Designing a helical binder for a DUF5615 domain

How does a small protein grip a surface where oily side chains lie among arginines? Nonpolar groups favor being covered, but burying a charge is costly unless something replaces the water around it. That is the problem posed by this site on a DUF5615 domain-containing protein from Rubrobacteraceae. The structures here are computed models, so every effect on binding is a prediction and none is a measurement.

The target sequence is: MRLILDAHVSGPVVGEALKREGHDIFAVDQRPDLEGLSDENLLALAVEEGRVLVTANVRHFLPLLRQMSVRGESHPGCILIPRSVRSEDFGAIINGTLKLLECTSQEDWIDRVAWIPK

We start from this 66-residue, three-helix minibinder: SSEELKEQAERLAEDEIEAVEESEDEDEIEFAEFVVSIIEHYLDDPEPSEHARRAIRILVEDHYGQ

Folding the sequences together gives this model.
Amino acid sequence: MRLILDAHVSGPVVGEALKREGHDIFAVDQRPDLEGLSDENLLALAVEEGRVLVTANVRHFLPLLRQMSVRGESHPGCILIPRSVRSEDFGAIINGTLKLLECTSQEDWIDRVAWIPK
Amino acid sequence: SSEELKEQAERLAEDEIEAVEESEDEDEIEFAEFVVSIIEHYLDDPEPSEHARRAIRILVEDHYGQ
């Protein structure tokens, strides 16, 4: 599965663990050239690259995804990390992501928005 | 069918509104607002795109575990 990790999702820990499970991971926090990338531009990058977005920034991304839906625009999918899951709870994020991806294809994720289990 | 999807979407929107009436969870409230808004736009569209139908179908299936 092709994924993109928001800058606040650990590339070295979460990203590397997902790579070991065979996924193609674009980790924003490992890209100094993308420092300060806006949420709108991150979503645009996810769309351009056909990558499922993983983010804890629910408040900012839900309005952007709503706008896309209203305009009839497709997105490659989004995995939301709930506020109850701390950013340093790498195990919850890794295992929750793997569970959501289980038995799914890239096509199954188009226009899907789903939560990491609490 | 298209009519069945509209009925399922209406039910989902009602369920989301009911869930947040007693909720203090910001994630649940924000997601319910997102879901309700998308459904309302879909139901108000006289000619919804296949893309819009797909988005609604996914929300319904994910919520009810289908």
């Amino acid at each position: 599965m092709r994924l993109i990790l928001d800058a606040h999702v650990s590339g070295p820990v979460v990203g590397e663990a997902l790579k070991r499970e065979g996924h193609d991971i674009f980790a924003v926090d490992q890209r100094p050239d993308l420092e300060g990338l806006s949420d709108e531009n991150l979503l645009a990058l996810a769309v351009e690259e056909g990558r499922v977005l993983v983010t804890a920034n629910v408040r900012h991304f839900l309005p952007l995804l709503r706008q896309m839906s209203v305009r009839g625009e497709s997105h490659p999918g989004c995995i939301l990390i709930p506020r109850s899951v701390r950013s340093e709870d790498f195990g919850a994020i890794i295992n929750g992501t793997l569970k959501l991806l289980e038995c799914t294809s890239q096509e199954d994720w188009i226009d899907r928005v789903a939560w990491i289990p609490k | 069918s298209s009519e069945e999807l509209k009925e399922q979407a209406e039910r989902l929107a009602e369920d989301e509104i009911e869930a947040v009436e007693e909720s203090e969870d910001e994630d649940e409230i924000e997601f319910a607002e997102f879901v309700v808004s998308i459904i309302e736009h879909y139901l108000d569209d006289p000619e919804p795109s296949e893309h819009a139908r797909r988005a609604i179908r996914i929300l319904v299936e994910d919520h009810y575990g289908q």

The binder's second helix lies across the target's Leu62, Leu65 and Trp115, with Arg59, Arg66 and Arg83 alongside. Its third helix meets the target around Ser74 and from Ile110 to Arg112. Mutations are always in the binder, and each variant is built on and compared with the running best, initially the starting design.

We begin with p.Phe31Tyr/p.Ile38Leu/p.Arg54Lys. Phe31 rests against the target's Leu62 and Trp115, Ile38 meets its Ser69, and Arg54 hydrogen bonds to its backbone at Glu107 and Ile110. Predicted binding is reduced. Tyr31 keeps the same partners and Leu38 adds the target's Arg66, but Lys54 retains only the Ile110 bond. A hydroxyl in oily surroundings or the lost guanidinium group could be responsible, though no mutation is isolated.

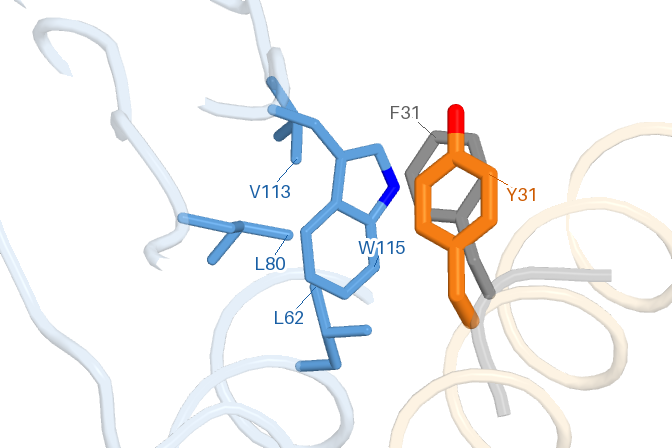
Binder p.Phe31Tyr near target Leu62 and Trp115, with the old side chain gray, the new one orange and target residues blue. The close-ups each come from a single predicted structure, whose polar contacts are dashed; only those that persist from model to model count as bonds in the text.

Next comes p.Asp27Glu/p.Phe34Met/p.Ile38Leu. Asp27 forms a salt bridge with the target's Arg83, bonds to its backbone and touches Pro82 and Trp115. Phe34 covers target Leu62, Leu65, Arg66 and Val113, while Ile38 meets Ser69. Predicted affinity is lower. Glu27 loses the salt bridge despite keeping its charge, Met34 gives up Leu65 and Val113, and Leu38 shifts to Arg66. Similar chemistry in a different shape may not be enough.

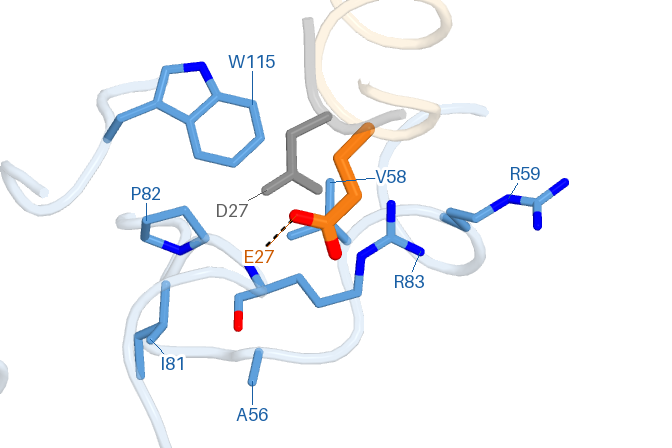
Binder p.Asp27Glu with target Val58, Pro82, Arg83 and Trp115.

With p.Ala13Leu we move to the first helix, where the alanine has no lasting contact with the target. This mutation is expected to enhance affinity, and the variant becomes the running best. Leu13 has no target partner either, although binder His41 gains a hydrogen bond to the backbone of target Val70 and bonds from binder Ser37 and Arg54 are lost. Perhaps leucine steadies the binder's fold; the contacts do not settle it.

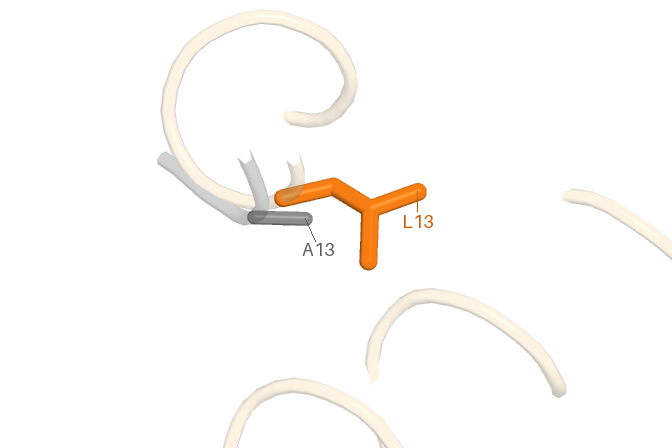
Binder p.Ala13Leu, with no target residue close enough to draw.

Now p.Ile38Val trims a carbon from the second-helix residue that touches the target's Ser69. Predicted binding is reduced. Valine still reaches that serine, so the partners alone do not explain the loss. Isoleucine may simply fill the space between the helices more snugly.

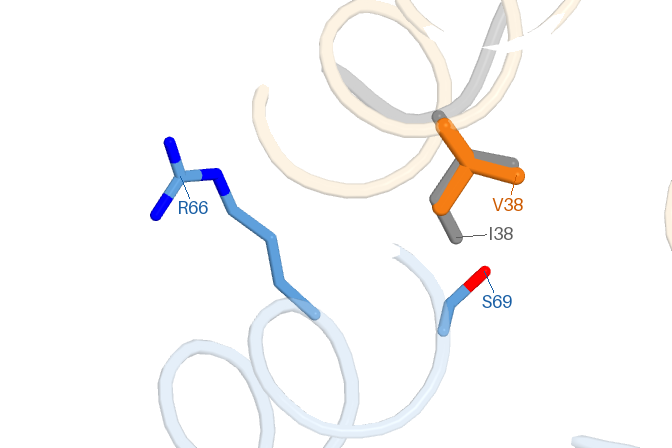
Binder p.Ile38Val beside target Arg66 and Ser69.

The mutation p.Glu30Gln neutralizes an acid that lies against the target's Arg59 and pairs with its Arg83. Predicted binding is essentially unchanged, and we keep the glutamate. Gln30 preserves the Arg59 contact without the salt bridge. This charge seems dispensable, possibly because binder Glu26 and Asp27 also serve Arg83.

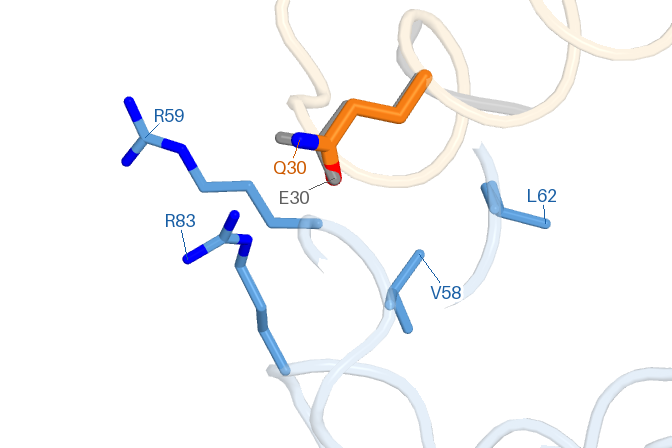
Binder p.Glu30Gln with target Arg59 and Arg83.

In p.Leu12Ala, a first-helix leucine with no steady target partner is shortened. Predicted affinity is lower. Ala12 also stays clear of the target, yet contacts shift elsewhere: binder Phe31 leaves target Val113 and binder Ile58 leaves Asp111, while some hydrogen bonds appear. The leucine may help support the helices that do the binding.

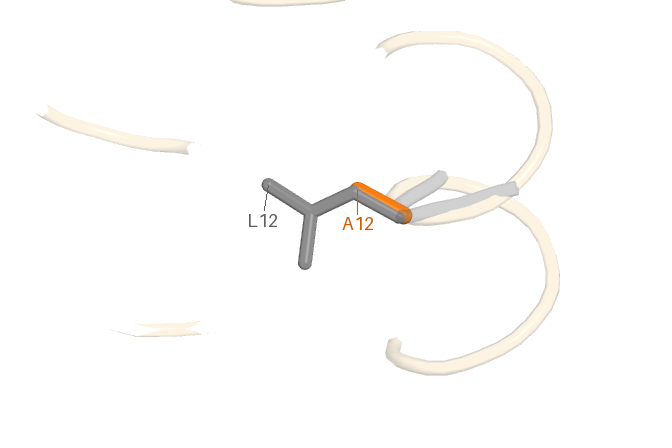
Binder p.Leu12Ala, with no target residue near enough to show.

Consider p.His41Asn/p.His51Asn/p.Ile58His. His41 touches the target's Val70 and bonds to its backbone, His51 meets Gly72 and bonds to Ser74, and Ile58 lies against Asp111 and Arg112. Predicted binding is about the same, so the running best stands. Asn41 only grazes Val70, while Asn51 bonds to the target backbone at Gly72 and His58 does so at Asp108 and Ile110. Gains and losses may be cancelling.

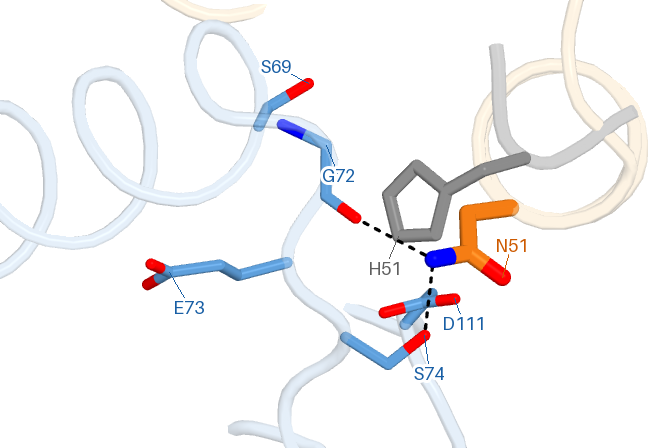
Binder p.His51Asn with target Gly72, Glu73 and Ser74.

With p.Ile38Phe, an aromatic ring replaces the branched side chain next to the target's Ser69. This is expected to reduce affinity sharply. Phe38 still touches Ser69, but binder Phe34 loses target Val113 and binder His41 loses its bond to Val70. The ring probably crowds its neighbors. Since valine also fares worse, the position appears to need a close fit.

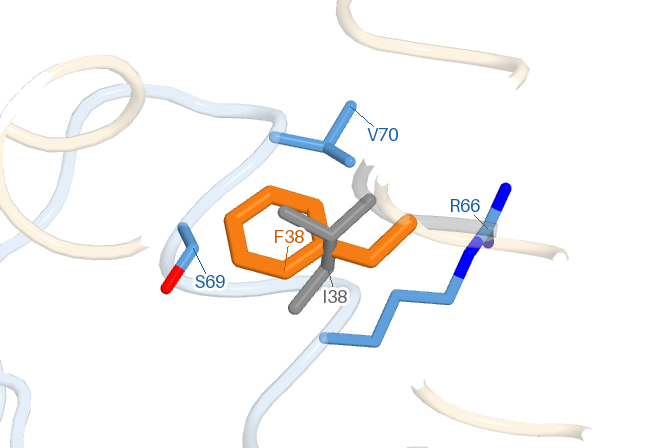
Binder p.Ile38Phe among target Arg66, Ser69 and Val70.

The variant p.Glu26Met/p.Glu30Gly/p.Glu61Arg replaces three acids. Glu26 and Glu30 both pair with the target's Arg83, Glu30 also lies along Arg59, and Glu61 brushes Arg112. Predicted binding is greatly reduced. The binder cannot be placed reliably, so there are no new contacts to read. Less negative charge facing the arginines and a helix-weakening glycine are both plausible causes.

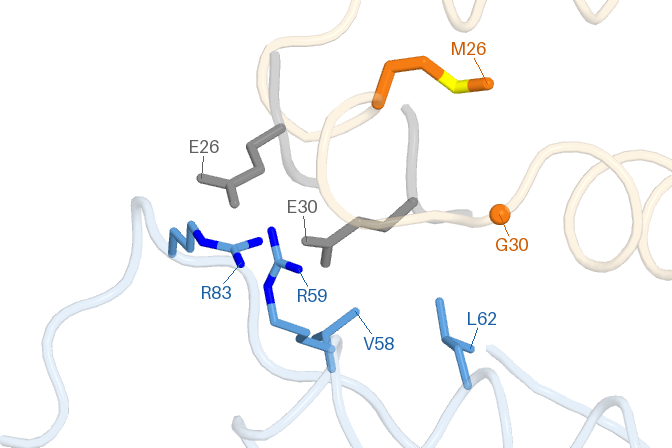
Binder p.Glu30Gly/p.Glu26Met laid onto the earlier design's pose, near target Arg59 and Arg83.

Now take p.Lys6Arg/p.His51Asn/p.Ile58His. Lys6, in the first helix, has no regular target contact. His51 meets the target's Gly72 and Ser74, and Ile58 its Asp111 and Arg112. Predicted affinity is higher, and all three mutations enter the running best. Arg6 stays off the interface, Asn51 bonds to the Gly72 backbone, and His58 keeps the isoleucine's partners while bonding to the Ile110 backbone. Nearby, binder Arg54 now bonds to Ser74, and Ile38 trades Ser69 for Arg66. Polar side chains plausibly suit this exposed target backbone, although the credit cannot be divided.

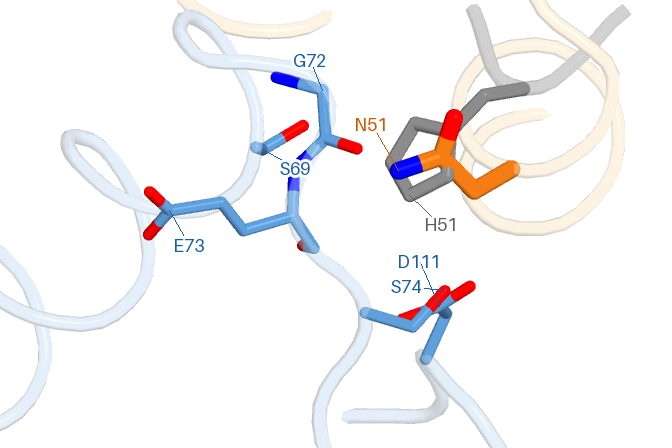
Binder p.His51Asn near target Gly72, Ser74 and Asp111.

The mutation p.Ser37Gly removes a small second-helix side chain that leans on the target's Arg66. Predicted binding is about unchanged, and serine stays. Gly37 makes only glancing contact with Arg66 and Val70, while binder Ile38 regains Ser69. The serine apparently contributes little.

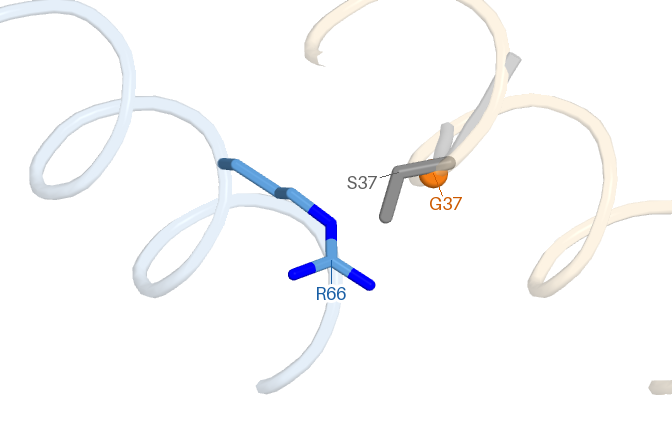
Binder p.Ser37Gly beside target Arg66.

We then try p.His41Asn alone, replacing the histidine that touches the target's Val70 and bonds to its backbone. Predicted binding is reduced. Asn41 loses the bond and hardly reaches the valine, probably because it is too short. That suggests the same mutation masked a benefit from Asn51 and His58 when they first appeared together.

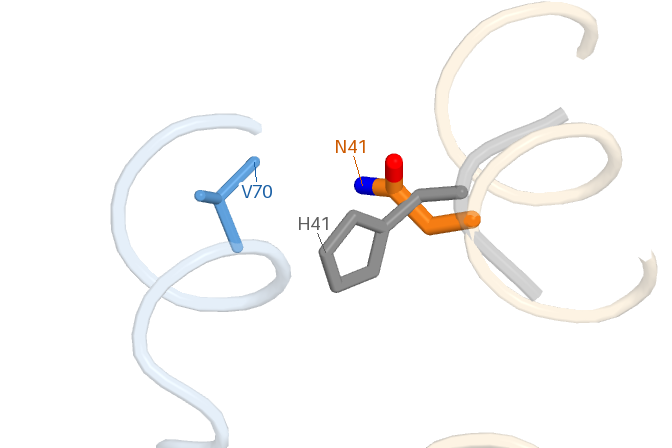
Binder p.His41Asn next to target Val70.

In p.Glu24Gly/p.Ile29Val/p.Ile38Val, neither the loop residue Glu24 nor the second-helix Ile29 has a steady target partner, whereas Ile38 rests against the target's Arg66. Predicted affinity is lower. Gly24 and Val29 remain off the interface, and Val38 only skims Arg66 and Ser69. This agrees with the earlier valine result, though the other mutations may contribute.

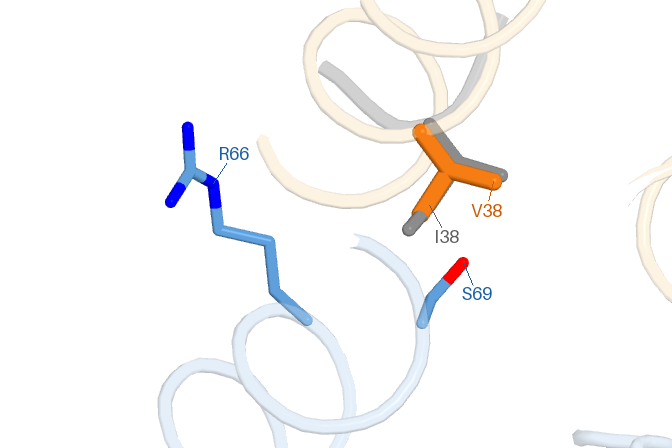
Binder p.Ile38Val with target Arg66 and Ser69.

With p.Phe34Leu, an aliphatic side chain replaces the ring spanning the target's Leu62, Leu65, Arg66 and Val113. The expected loss of affinity is large. Leu34 keeps Leu65 and Arg66 but gives up Leu62 and Val113, and binder Phe31 loses target Leu80. Like methionine before it, leucine covers less of the patch, which suggests that the breadth of the ring matters.

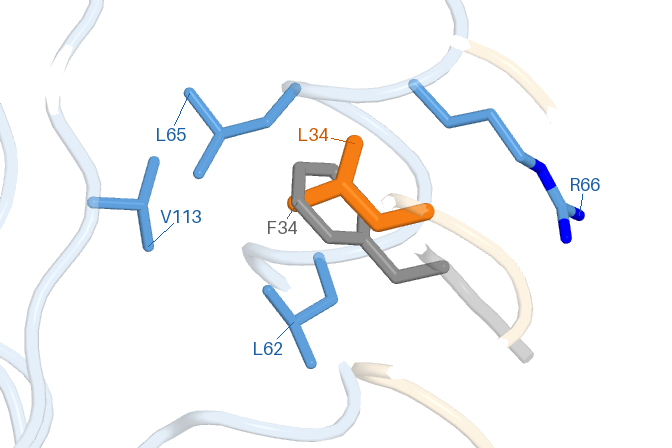
Binder p.Phe34Leu with target Leu62, Leu65, Arg66 and Val113.

Back in the first helix, p.Glu7Ala removes an acid that makes no sustained target contact. Predicted binding holds about level, and the mutation is not kept. Alanine makes no contact either, as we might expect away from the interface.

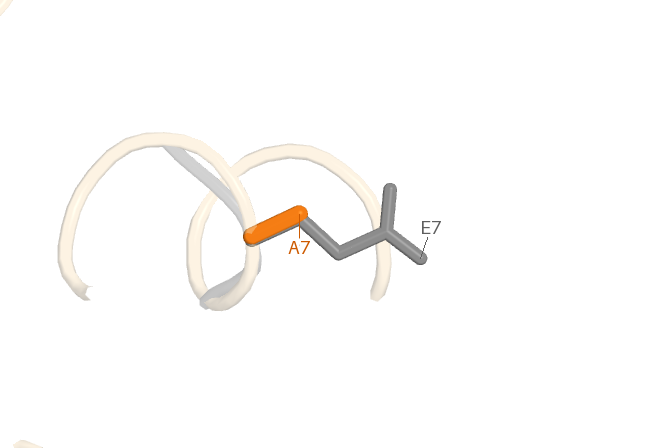
Binder p.Glu7Ala, with no target residue within drawing distance.

The variant p.Glu24Gly/p.Glu26Leu/p.Ser37Gly alters the unengaged Glu24, the Glu26 that pairs with the target's Arg83, and the Ser37 beside its Arg66. It is expected to reduce affinity. Gly24 and Leu26 find no stable partner, Gly37 just brushes Arg66, and binder Asp27 loses both its bond to the Arg83 backbone and its contact with Trp115. Because Gly37 alone is tolerated, suspicion falls on the lost salt bridge or a looser loop.

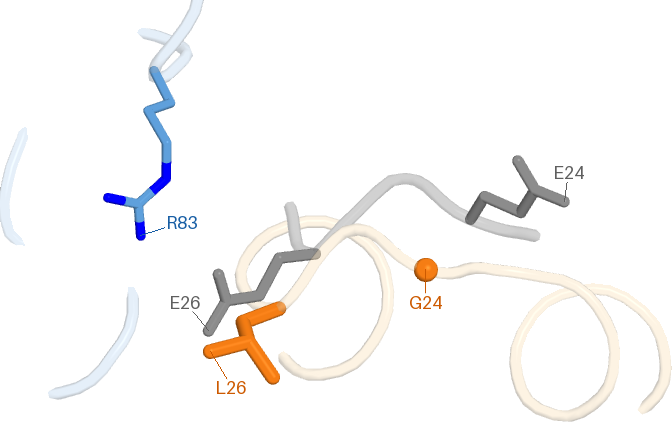
Binder p.Glu26Leu/p.Glu24Gly near target Arg83.

Next is p.Glu30Lys/p.Phe31Tyr/p.Ala55Leu. Glu30 engages the target's Arg59 and Arg83, Phe31 sits against its Leu62, Leu80 and Trp115, and Ala55 in the third helix grazes Asp111. Predicted affinity is much lower. Lys30 makes only faint contact with Arg59 and Leu62, Tyr31 loses Leu80, and Leu55 merely brushes Ser69 and Asp111. A positive charge among arginines may cost what neutral glutamine does not, but the hydroxyl and the added bulk are also suspects.

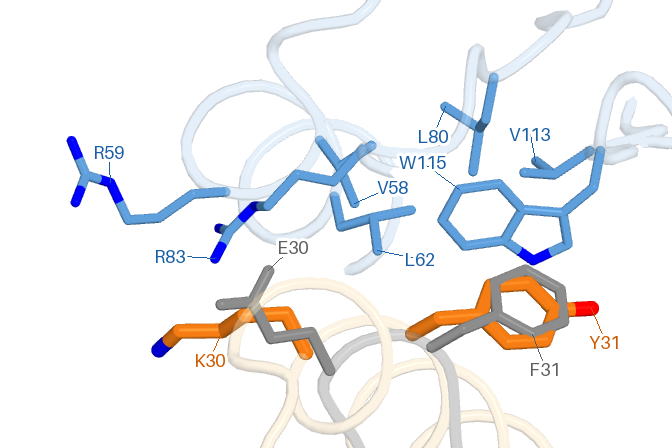
Binder p.Phe31Tyr/p.Glu30Lys with target Arg59, Leu62, Leu80, Arg83 and Trp115.

The mutation p.Glu14Arg reverses a first-helix charge that has no persistent target partner. Predicted binding is effectively the same, and glutamate remains. Arg14 does not engage the target, so its charge is probably too remote to matter.

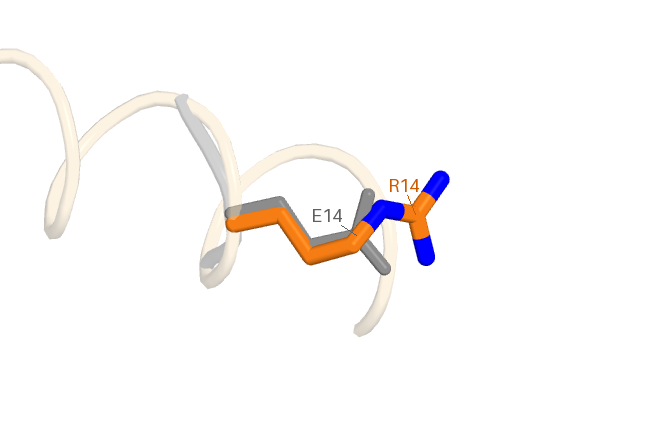
Binder p.Glu14Arg, with no target residue close enough to include.

In p.Asp27Trp/p.Arg54Gly/p.Ala55Leu, both binding helices change. Asp27 holds the target's Arg83 by side chain and backbone and touches Trp115. Arg54 bonds to target Ser74, lies against Ile110 and pairs with Asp111, which Ala55 lightly touches. Predicted binding is severely reduced. No dependable arrangement of the complex emerges. Removing charged anchors from both helices while adding bulk is a likely explanation, without implicating any one mutation.

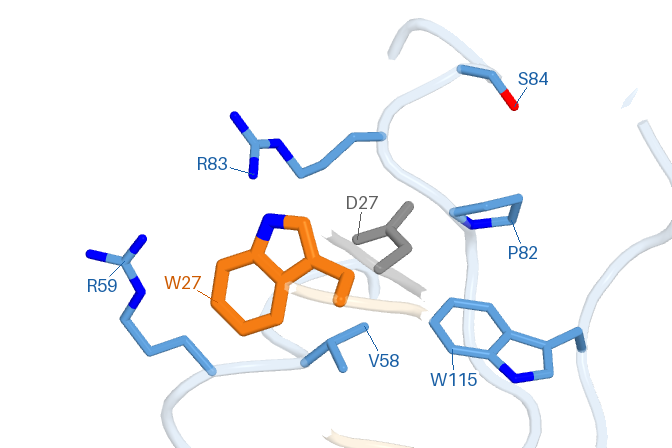
Binder p.Asp27Trp near target Pro82, Arg83 and Trp115.

The best design overall carries p.Lys6Arg/p.Ala13Leu/p.His51Asn/p.Ile58His. Its interface is confidently modeled, and its predicted binding is much improved over the start.

Its sequence is: SSEELREQAERLLEDEIEAVEESEDEDEIEFAEFVVSIIEHYLDDPEPSENARRAIRHLVEDHYGQ

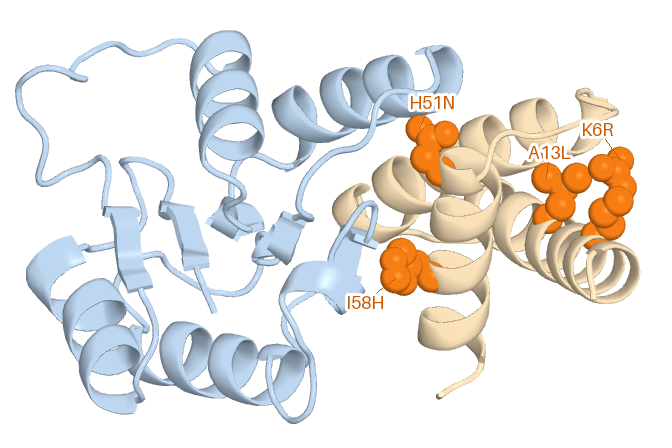
The final complex, with the target pale blue, the binder pale orange and the side chains that differ from the start as orange spheres.

So what does this target want? The predictions favor a broad aromatic ring at binder position 34, over the target's Leu62, Leu65 and Val113. Beside it they favor isoleucine at 38 and a histidine at 41 that reaches the target's Val70. Phe31, against target Leu80 and Trp115, also looks worth keeping, though it changes only in combinations.

Around that center, and again on evidence from combined mutations, the models favor the acids Glu26 and Asp27 facing target Arg83, and the polar Asn51, Arg54 and His58 meeting target Gly72, Ser74, Ile110 and Asp111. Behind the interface, they prefer leucine to alanine at binder positions 12 and 13. Positions 7, 14 and 37 tolerate the changes tried, and position 30 accepts a neutral amide. The predictions argue against shrinking binder residues 34 or 41, making 38 smaller or bulkier, and stripping or reversing the negative charge of the cluster that faces the target's arginines.